Mutations in a minibinder designed against a DUF4358 protein

Target, a DUF4358 domain-containing protein from Oscillospiraceae: MKKLCAFLAAAVVCASMTSCGNQKDLTVDVNAMAKDLAEKVTYQDQIAPIDGDMAGMVYDIPEGVDNAVIYMGSGATAEEASVFEAKDEETAKKMKTSAEEHIKKQRDAFESYIPEEVKKLDKAIVEQKGRYVAVCVTDDTENAKKVIDGYLK

Starting minibinder, 90 residues: SEELEKLVKEIEEVAKIMMEFAPDNPELQKLAKSLFKSLKKGNYKKAAQYFVLVIYKFPLYVAKQGPSEEEIEILEKAVFLYEKFQKFLQ

Backbone model:
């Protein structure tokens, strides 16, 4: 039973990456997902993780978001990769709205500062599946989508 | 090391100049104070995160009317120092 439960938990994660359509049963290692988004996607900038207790300084994070993993650029670009785990799908919808507002603020700031970064922000990925939200700002949207789909589909 | 001590001093100087452009912004002022405290304590990993947050939020405040040439130049220097600091810490 314990080995079958551990195998089923691993199989659920694998099914979530390849074939899962039910977001309510989805369990994702958000640290692994964010790390893959940072490492398997091409960025112009060097992006690095921040401590979780600083996440509220970057995003407006609603109550019930249990984990936030954020990789930030240096400020030379608008590039970032972030994954959020909410307690439920309704809270994740609120987090998605907060993430969309964050992208808009970034677009407004970069429009004056480094206007060429606006193109990346206009194609920013803000995706919710079940209780998870992923954000990625990059020119390499093809690989970003592949990584997100591998974890969230 | 002597390189790290010089880099820390340069970061402090740049952050002080950045705060002169945002004197009425309590959030940026608080972040800069946290940066200086972390540098003084030798908590360089945390200092780098405060520094990148200063860099990240600076354009949100100074870009409202289009940043001046001086504001762009100091921000570019801050980005350069942050990247150098991150390399030192890896």
């Amino acid at each position: 039973m314990k080995k079958l439960c551990a195998f089923l938990a691993a199989a659920v994660v694998c099914a979530s990456m390849t074939s899962c359509g039910n977001q309510k049963d989805l369990t994702v290692d958000v640290n692994a997902m964010a790390k893959d988004l940072a490492e398997k996607v091409t960025y112009q900038d060097q992006i690095a993780p921040i401590d979780g207790d600083m996440a509220g300084m970057v995003y407006d994070i609603p109550e019930g978001v249990d984990n936030a993993v954020i990789y930030m650029g240096s400020g030379a670009t608008a590039e970032e990769a972030s994954v959020f785990e909410a307690k439920d799908e309704e809270t994740a919808k609120k987090m998605k709205t907060s993430a969309e507002e964050h992208i808009k603020k970034q677009r407004d700031a970069f429009e004056s500062y480094i206007p060429e970064e606006v193109k990346k922000l206009d194609k920013a990925i803000v995706e919710q599946k079940g209780r998870y939200v992923a954000v990625c700002v990059t020119d390499d949207t093809e690989n970003a989508k592949k990584v997100i789909d591998g974890y969230l589909k | 090391s002597e390189e790290l001590e010089k880099l820390v001093k340069e970061i402090e100087e740049v952050a002080k100049i950045m705060m002169e452009f945002a004197p009425d912004n309590p959030e940026l002022q608080k972040l800069a104070k946290s940066l200086f405290k972390s540098l003084k304590k030798g908590n360089y990993k945390k200092a780098a995160q405060y520094f990148v947050l200063v860099i990240y939020k600076f354009p949100l405040y100074v870009a409202k009317q289009g940043p001046s040439e001086e504001e762009i130049e100091i921000l570019e220097k801050a980005v350069f120092l942050y990247e150098k600091f991150q390399k030192f810490l890896q």

The site on the target included a hydrophobic patch (Met54, Met57, Val58, Met72), an acidic stretch around Asp51, a loop of small residues (Ser74 to Ala76) and a helical face running from His102 to Tyr113. The binder met it mainly through helices 3 and 4. Every structure here was modelled, and every outcome was a computed prediction rather than a measurement.

The first variant carried K57Y in helix 3, where the binder's Lys57 hydrogen-bonded to the backbone of target Met57. It was predicted to bind more strongly than the starting design. Tyr57 kept the hydrogen bond and also lay against Met57, so the gain may have come from pairing an aromatic ring with methionine. This variant became the current lead.

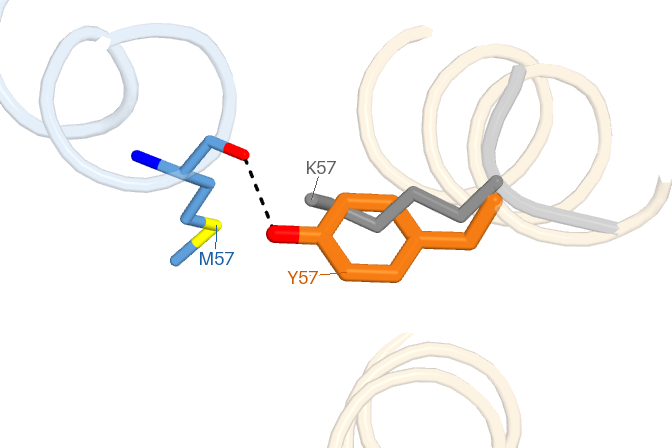
K57Y beside target Met57, with the old side chain in gray, the new one in orange and the target in blue. Dashes in these pictures mark polar contacts in a single prediction; some don't hold up in repeat predictions, and the text doesn't count them.

E83R reversed a charge in helix 4, where Glu83 hydrogen-bonded to target Ser74 and sat near the like-charged target Asp45. Predicted binding held about level, and the mutation was not kept. Arg83 retained the Ser74 bond and formed a salt bridge with Asp45, but binder Leu60 lost touch with target Ala109, possibly offsetting the benefit.

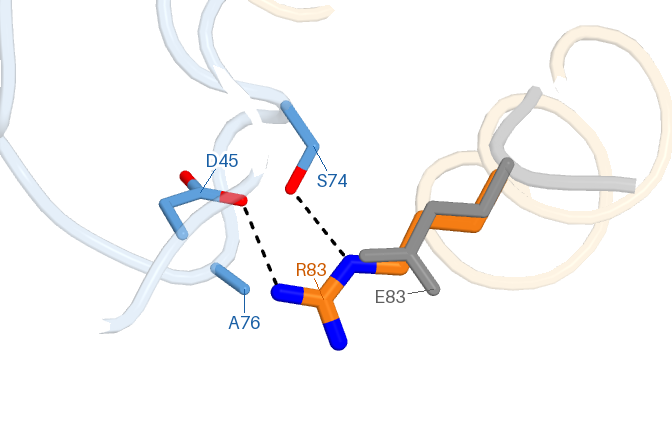
E83R with target Asp45, Ser74 and Ala76.

L53M modified the binder at Leu53, which nestled among target Met54, Met57 and Met72. Modelled affinity fell, so leucine stayed. Met53 kept those neighbours and also reached target Ile50 and Val58, so the contacts alone did not explain the drop. A flexible methionine may cost more to hold in place than a leucine.

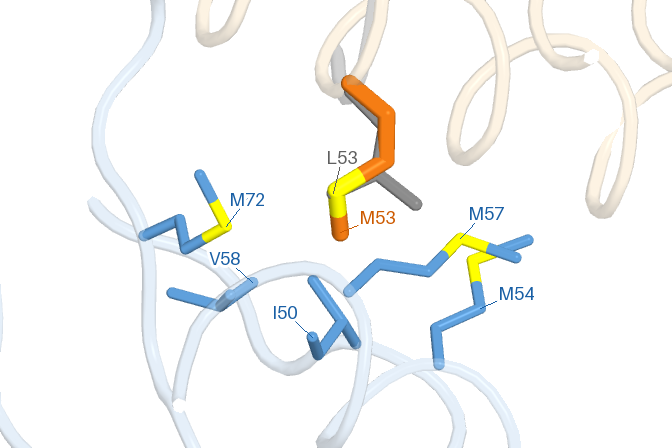
L53M among target Ile50, Met54, Met57, Val58 and Met72.

P67Y replaced a binder loop proline that rested on target Ser112. The computed interface was about as good as that of the current lead, which remained in place. Tyr67 added contact with target Tyr113 and a hydrogen bond to the backbone of target Ala109, gains perhaps balanced by binder Leu60 parting from Ala109.

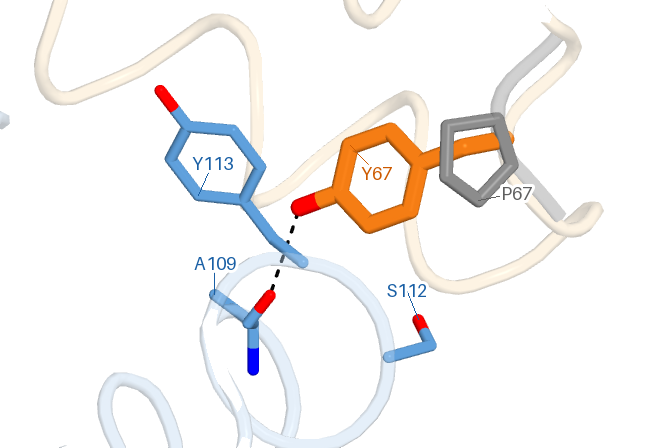
P67Y with target Ala109, Ser112 and Tyr113.

L75Y altered Leu75 in helix 4, a neighbour of target Tyr113. The variant was expected to bind about as strongly as the current lead and was set aside. Tyr75 still met Tyr113 and hydrogen-bonded to the backbone of target Gly75. Binder Phe58, Pro59 and Pro67 gained contacts while Leu60 lost target Ala109, suggesting a rearrangement with no net benefit.

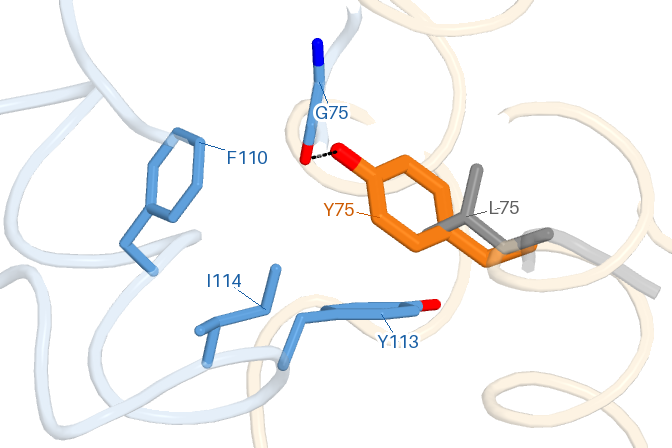
L75Y with target Gly75, Phe110, Tyr113 and Ile114.

Q49I changed Gln49 in helix 3, which touched target Ile50 and Met54 and hydrogen-bonded to both the backbone and side chain of target Asp51. Predicted binding worsened sharply, and the mutation was dropped. Ile49 kept the same neighbours but could not make those bonds. Among other changes, binder Lys46 lost its salt bridge to Asp51 and binder Leu53 its contact with Met54. Depriving Asp51 of polar partners was the likely cost.

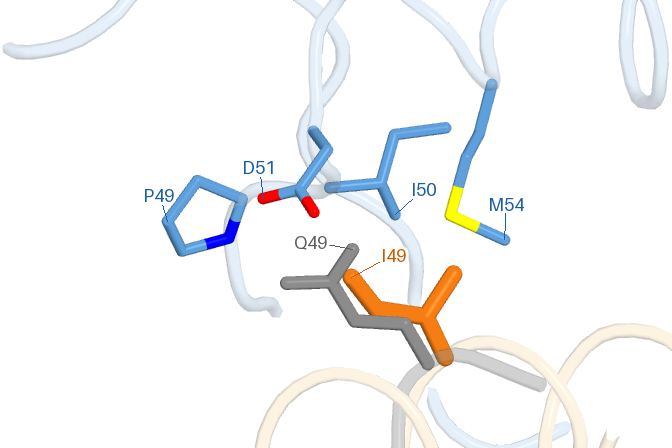
Q49I with target Pro49, Ile50, Asp51 and Met54.

Through K46Y, the binder exchanged a helix 3 lysine that formed salt bridges with target Asp51 and Asp53 and leaned on target Met54. Its computed affinity fell steeply, so lysine was retained. Tyr46 kept only the Met54 contact, and a neutral ring probably could not replace a positive charge beside these aspartates.

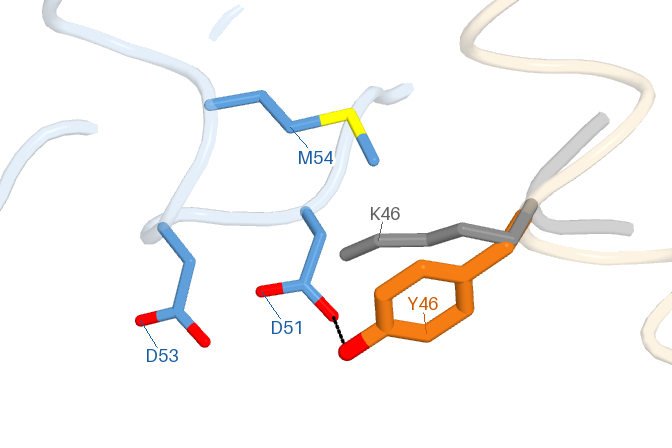
K46Y with target Asp51, Asp53 and Met54.

P67M returned to the loop proline lying against target Ser112. Modelled binding improved, and the variant became the current lead, with K57Y still in place. Met67 reached target Tyr113 and made a backbone hydrogen bond to Ser112, although binder Leu60 lost target Ala109. Tyrosine had also reached Tyr113 without a gain, so the flexible methionine may simply have fitted better.

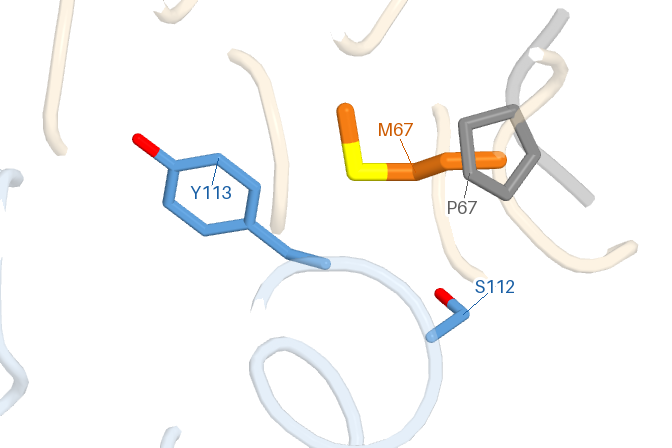
P67M with target Ser112 and Tyr113.

P59I replaced Pro59 in helix 3, which only grazed target Ala109. The predicted interface was better than that of the current lead, and the mutation was carried forward with K57Y/P67M. Ile59 settled against target Phe110 and Tyr113, and binder Leu31 met target Met57, though Met67 lost its backbone bond. Covering the aromatic pair probably helped, as might removing a proline from a helix.

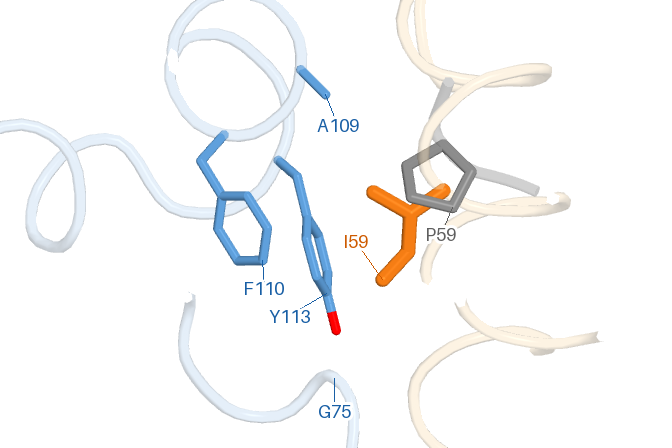
P59I with target Gly75, Ala109, Phe110 and Tyr113.

Q49K put a positive charge where binder Gln49 hydrogen-bonded to target Asp51. This variant was predicted to bind about as strongly as the current lead, which kept its glutamine. Lys49 traded the hydrogen bonds for a salt bridge to Asp51. Set beside Q49I, this suggested that either kind of polar partner could satisfy the aspartate.

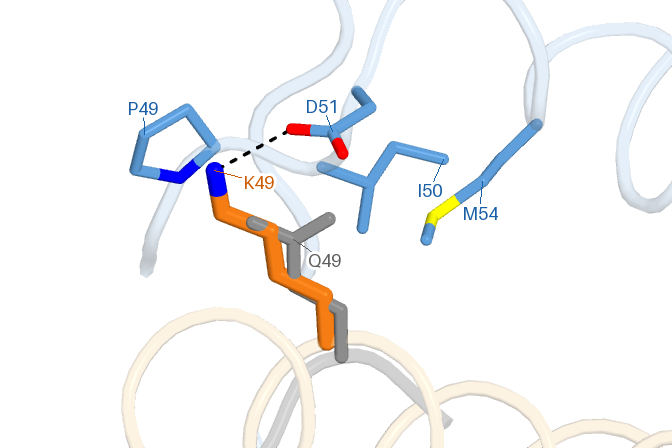
Q49K with target Pro49, Ile50, Asp51 and Met54.

E76M changed Glu76 in helix 4, which had no consistent contact with the target. Computed binding was essentially unchanged, and the mutation was left out. Met76 just brushed target Tyr113, probably burying too little surface to matter.

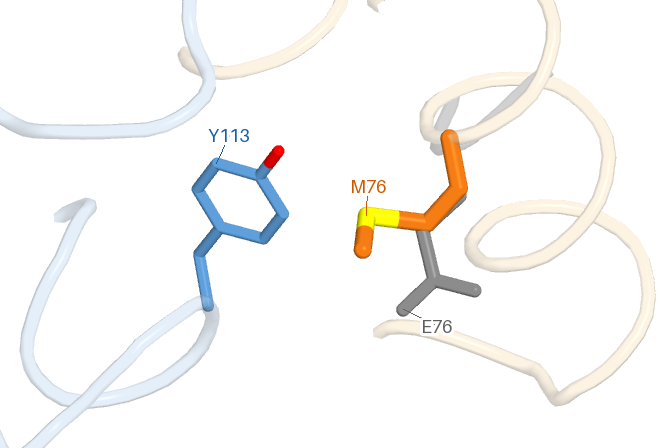
E76M near target Tyr113.

L60Q made the binder more polar at Leu60, which lay along target Lys105. Predicted affinity held steady, and the current lead stood. Gln60 hydrogen-bonded to target Gln106 instead, apparently an even exchange for the nonpolar contact.

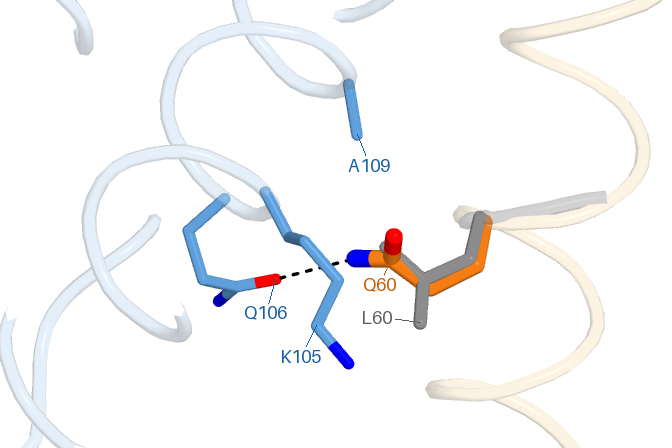
L60Q with target Lys105, Gln106 and Ala109.

I72K replaced Ile72 in helix 4, another residue without a lasting target contact. The modelled interface roughly equalled that of the current lead, so isoleucine stayed. Lys72 only skimmed target Tyr113 and was probably too peripheral to contribute.

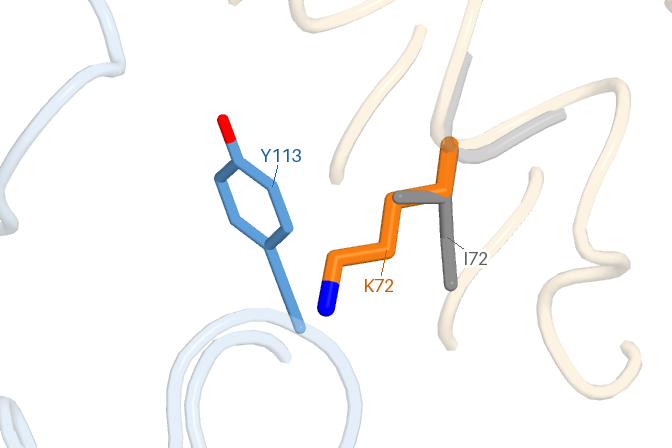
I72K near target Tyr113.

Y57R revisited binder Tyr57, which lay against target Met57 and hydrogen-bonded to its backbone. The variant was expected to bind about as well as the current lead and was not adopted. Arg57 kept the hydrogen bond without the packing, which cast doubt on ring contact as the explanation for the K57Y gain.

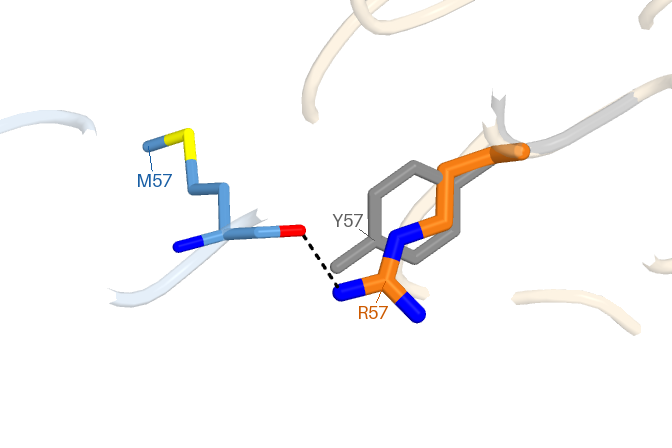
Y57R beside target Met57.

L31M altered Leu31 in helix 2, which also touched target Met57. Predicted binding stayed about the same, and leucine was retained. Met31 made the same contact, suggesting that either hydrophobic side chain served here.

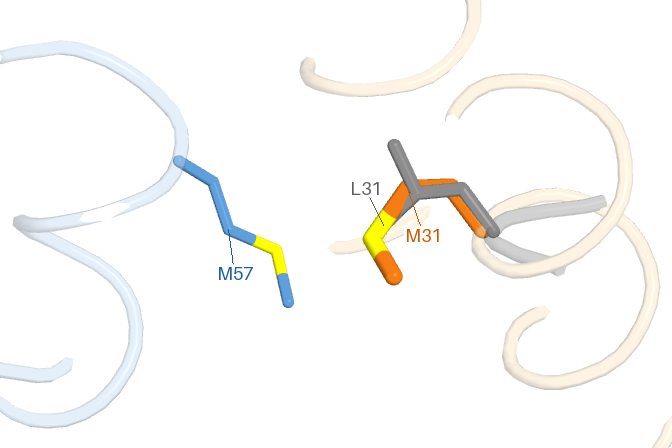
L31M beside target Met57.

Y57L put an aliphatic side chain in place of binder Tyr57, with its packing and hydrogen bond to target Met57. Modelled affinity changed little, and tyrosine stayed. Leu57 lacked the bond and scarcely reached Met57, so neither interaction appeared essential. The contacts did not explain why lysine alone fared worse than tyrosine here.

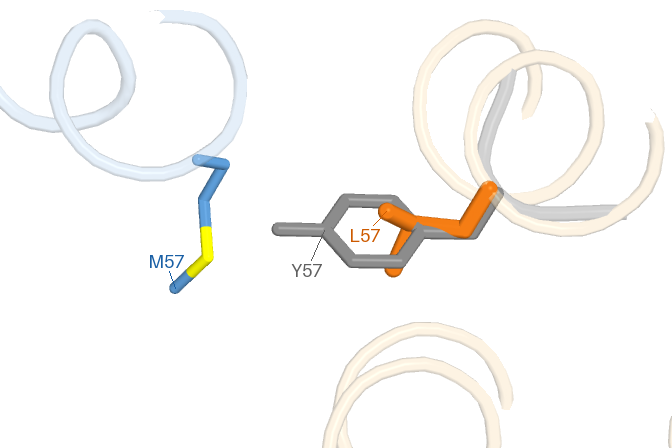
Y57L beside target Met57.

The best design overall was K57Y/P59I/P67M. It was predicted to bind far better than the starting design, and its interface was modelled with confidence.

Final sequence: SEELEKLVKEIEEVAKIMMEFAPDNPELQKLAKSLFKSLKKGNYKKAAQYFVLVIYYFILYVAKQGMSEEEIEILEKAVFLYEKFQKFLQ

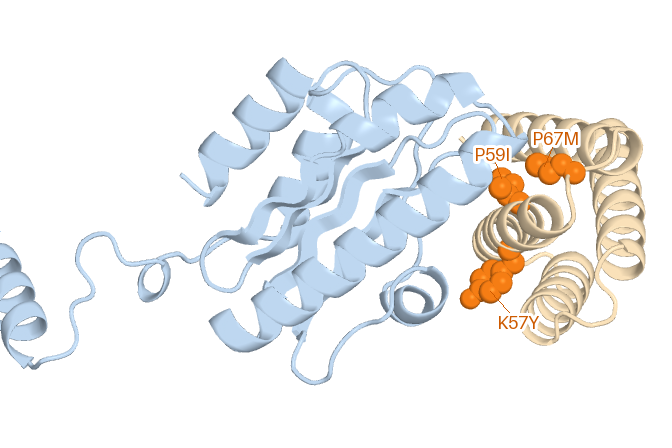
The final complex, with the target in pale blue, the binder in pale orange and the K57Y/P59I/P67M side chains as orange spheres.

The predictions favored an interface carried by binder helix 3. At the target's acidic stretch they favored lysine at binder position 46 and a polar partner for target Asp51, glutamine or lysine, at 49. Tyrosine at 46 and isoleucine at 49 were the changes most to avoid, although the Lys46 salt bridges were absent from the final model. Against the methionine patch, leucine was preferred to methionine at 53, flanked by binder Tyr50 and Tyr56, which were never varied. Position 57 accepted tyrosine, arginine or leucine, with lysine less favorable.

Near target Phe110 and Tyr113, the predictions favored hydrophobic side chains in place of the binder's prolines: isoleucine at 59 and methionine at 67, where tyrosine brought no gain. Helix 4 covered the target's Ser74 loop with Val79, Tyr82 and Glu83. The mutations tried at binder positions 31, 60, 72, 75, 76 and 83 were tolerated but did not improve predicted binding, even when they added a hydrogen bond or salt bridge.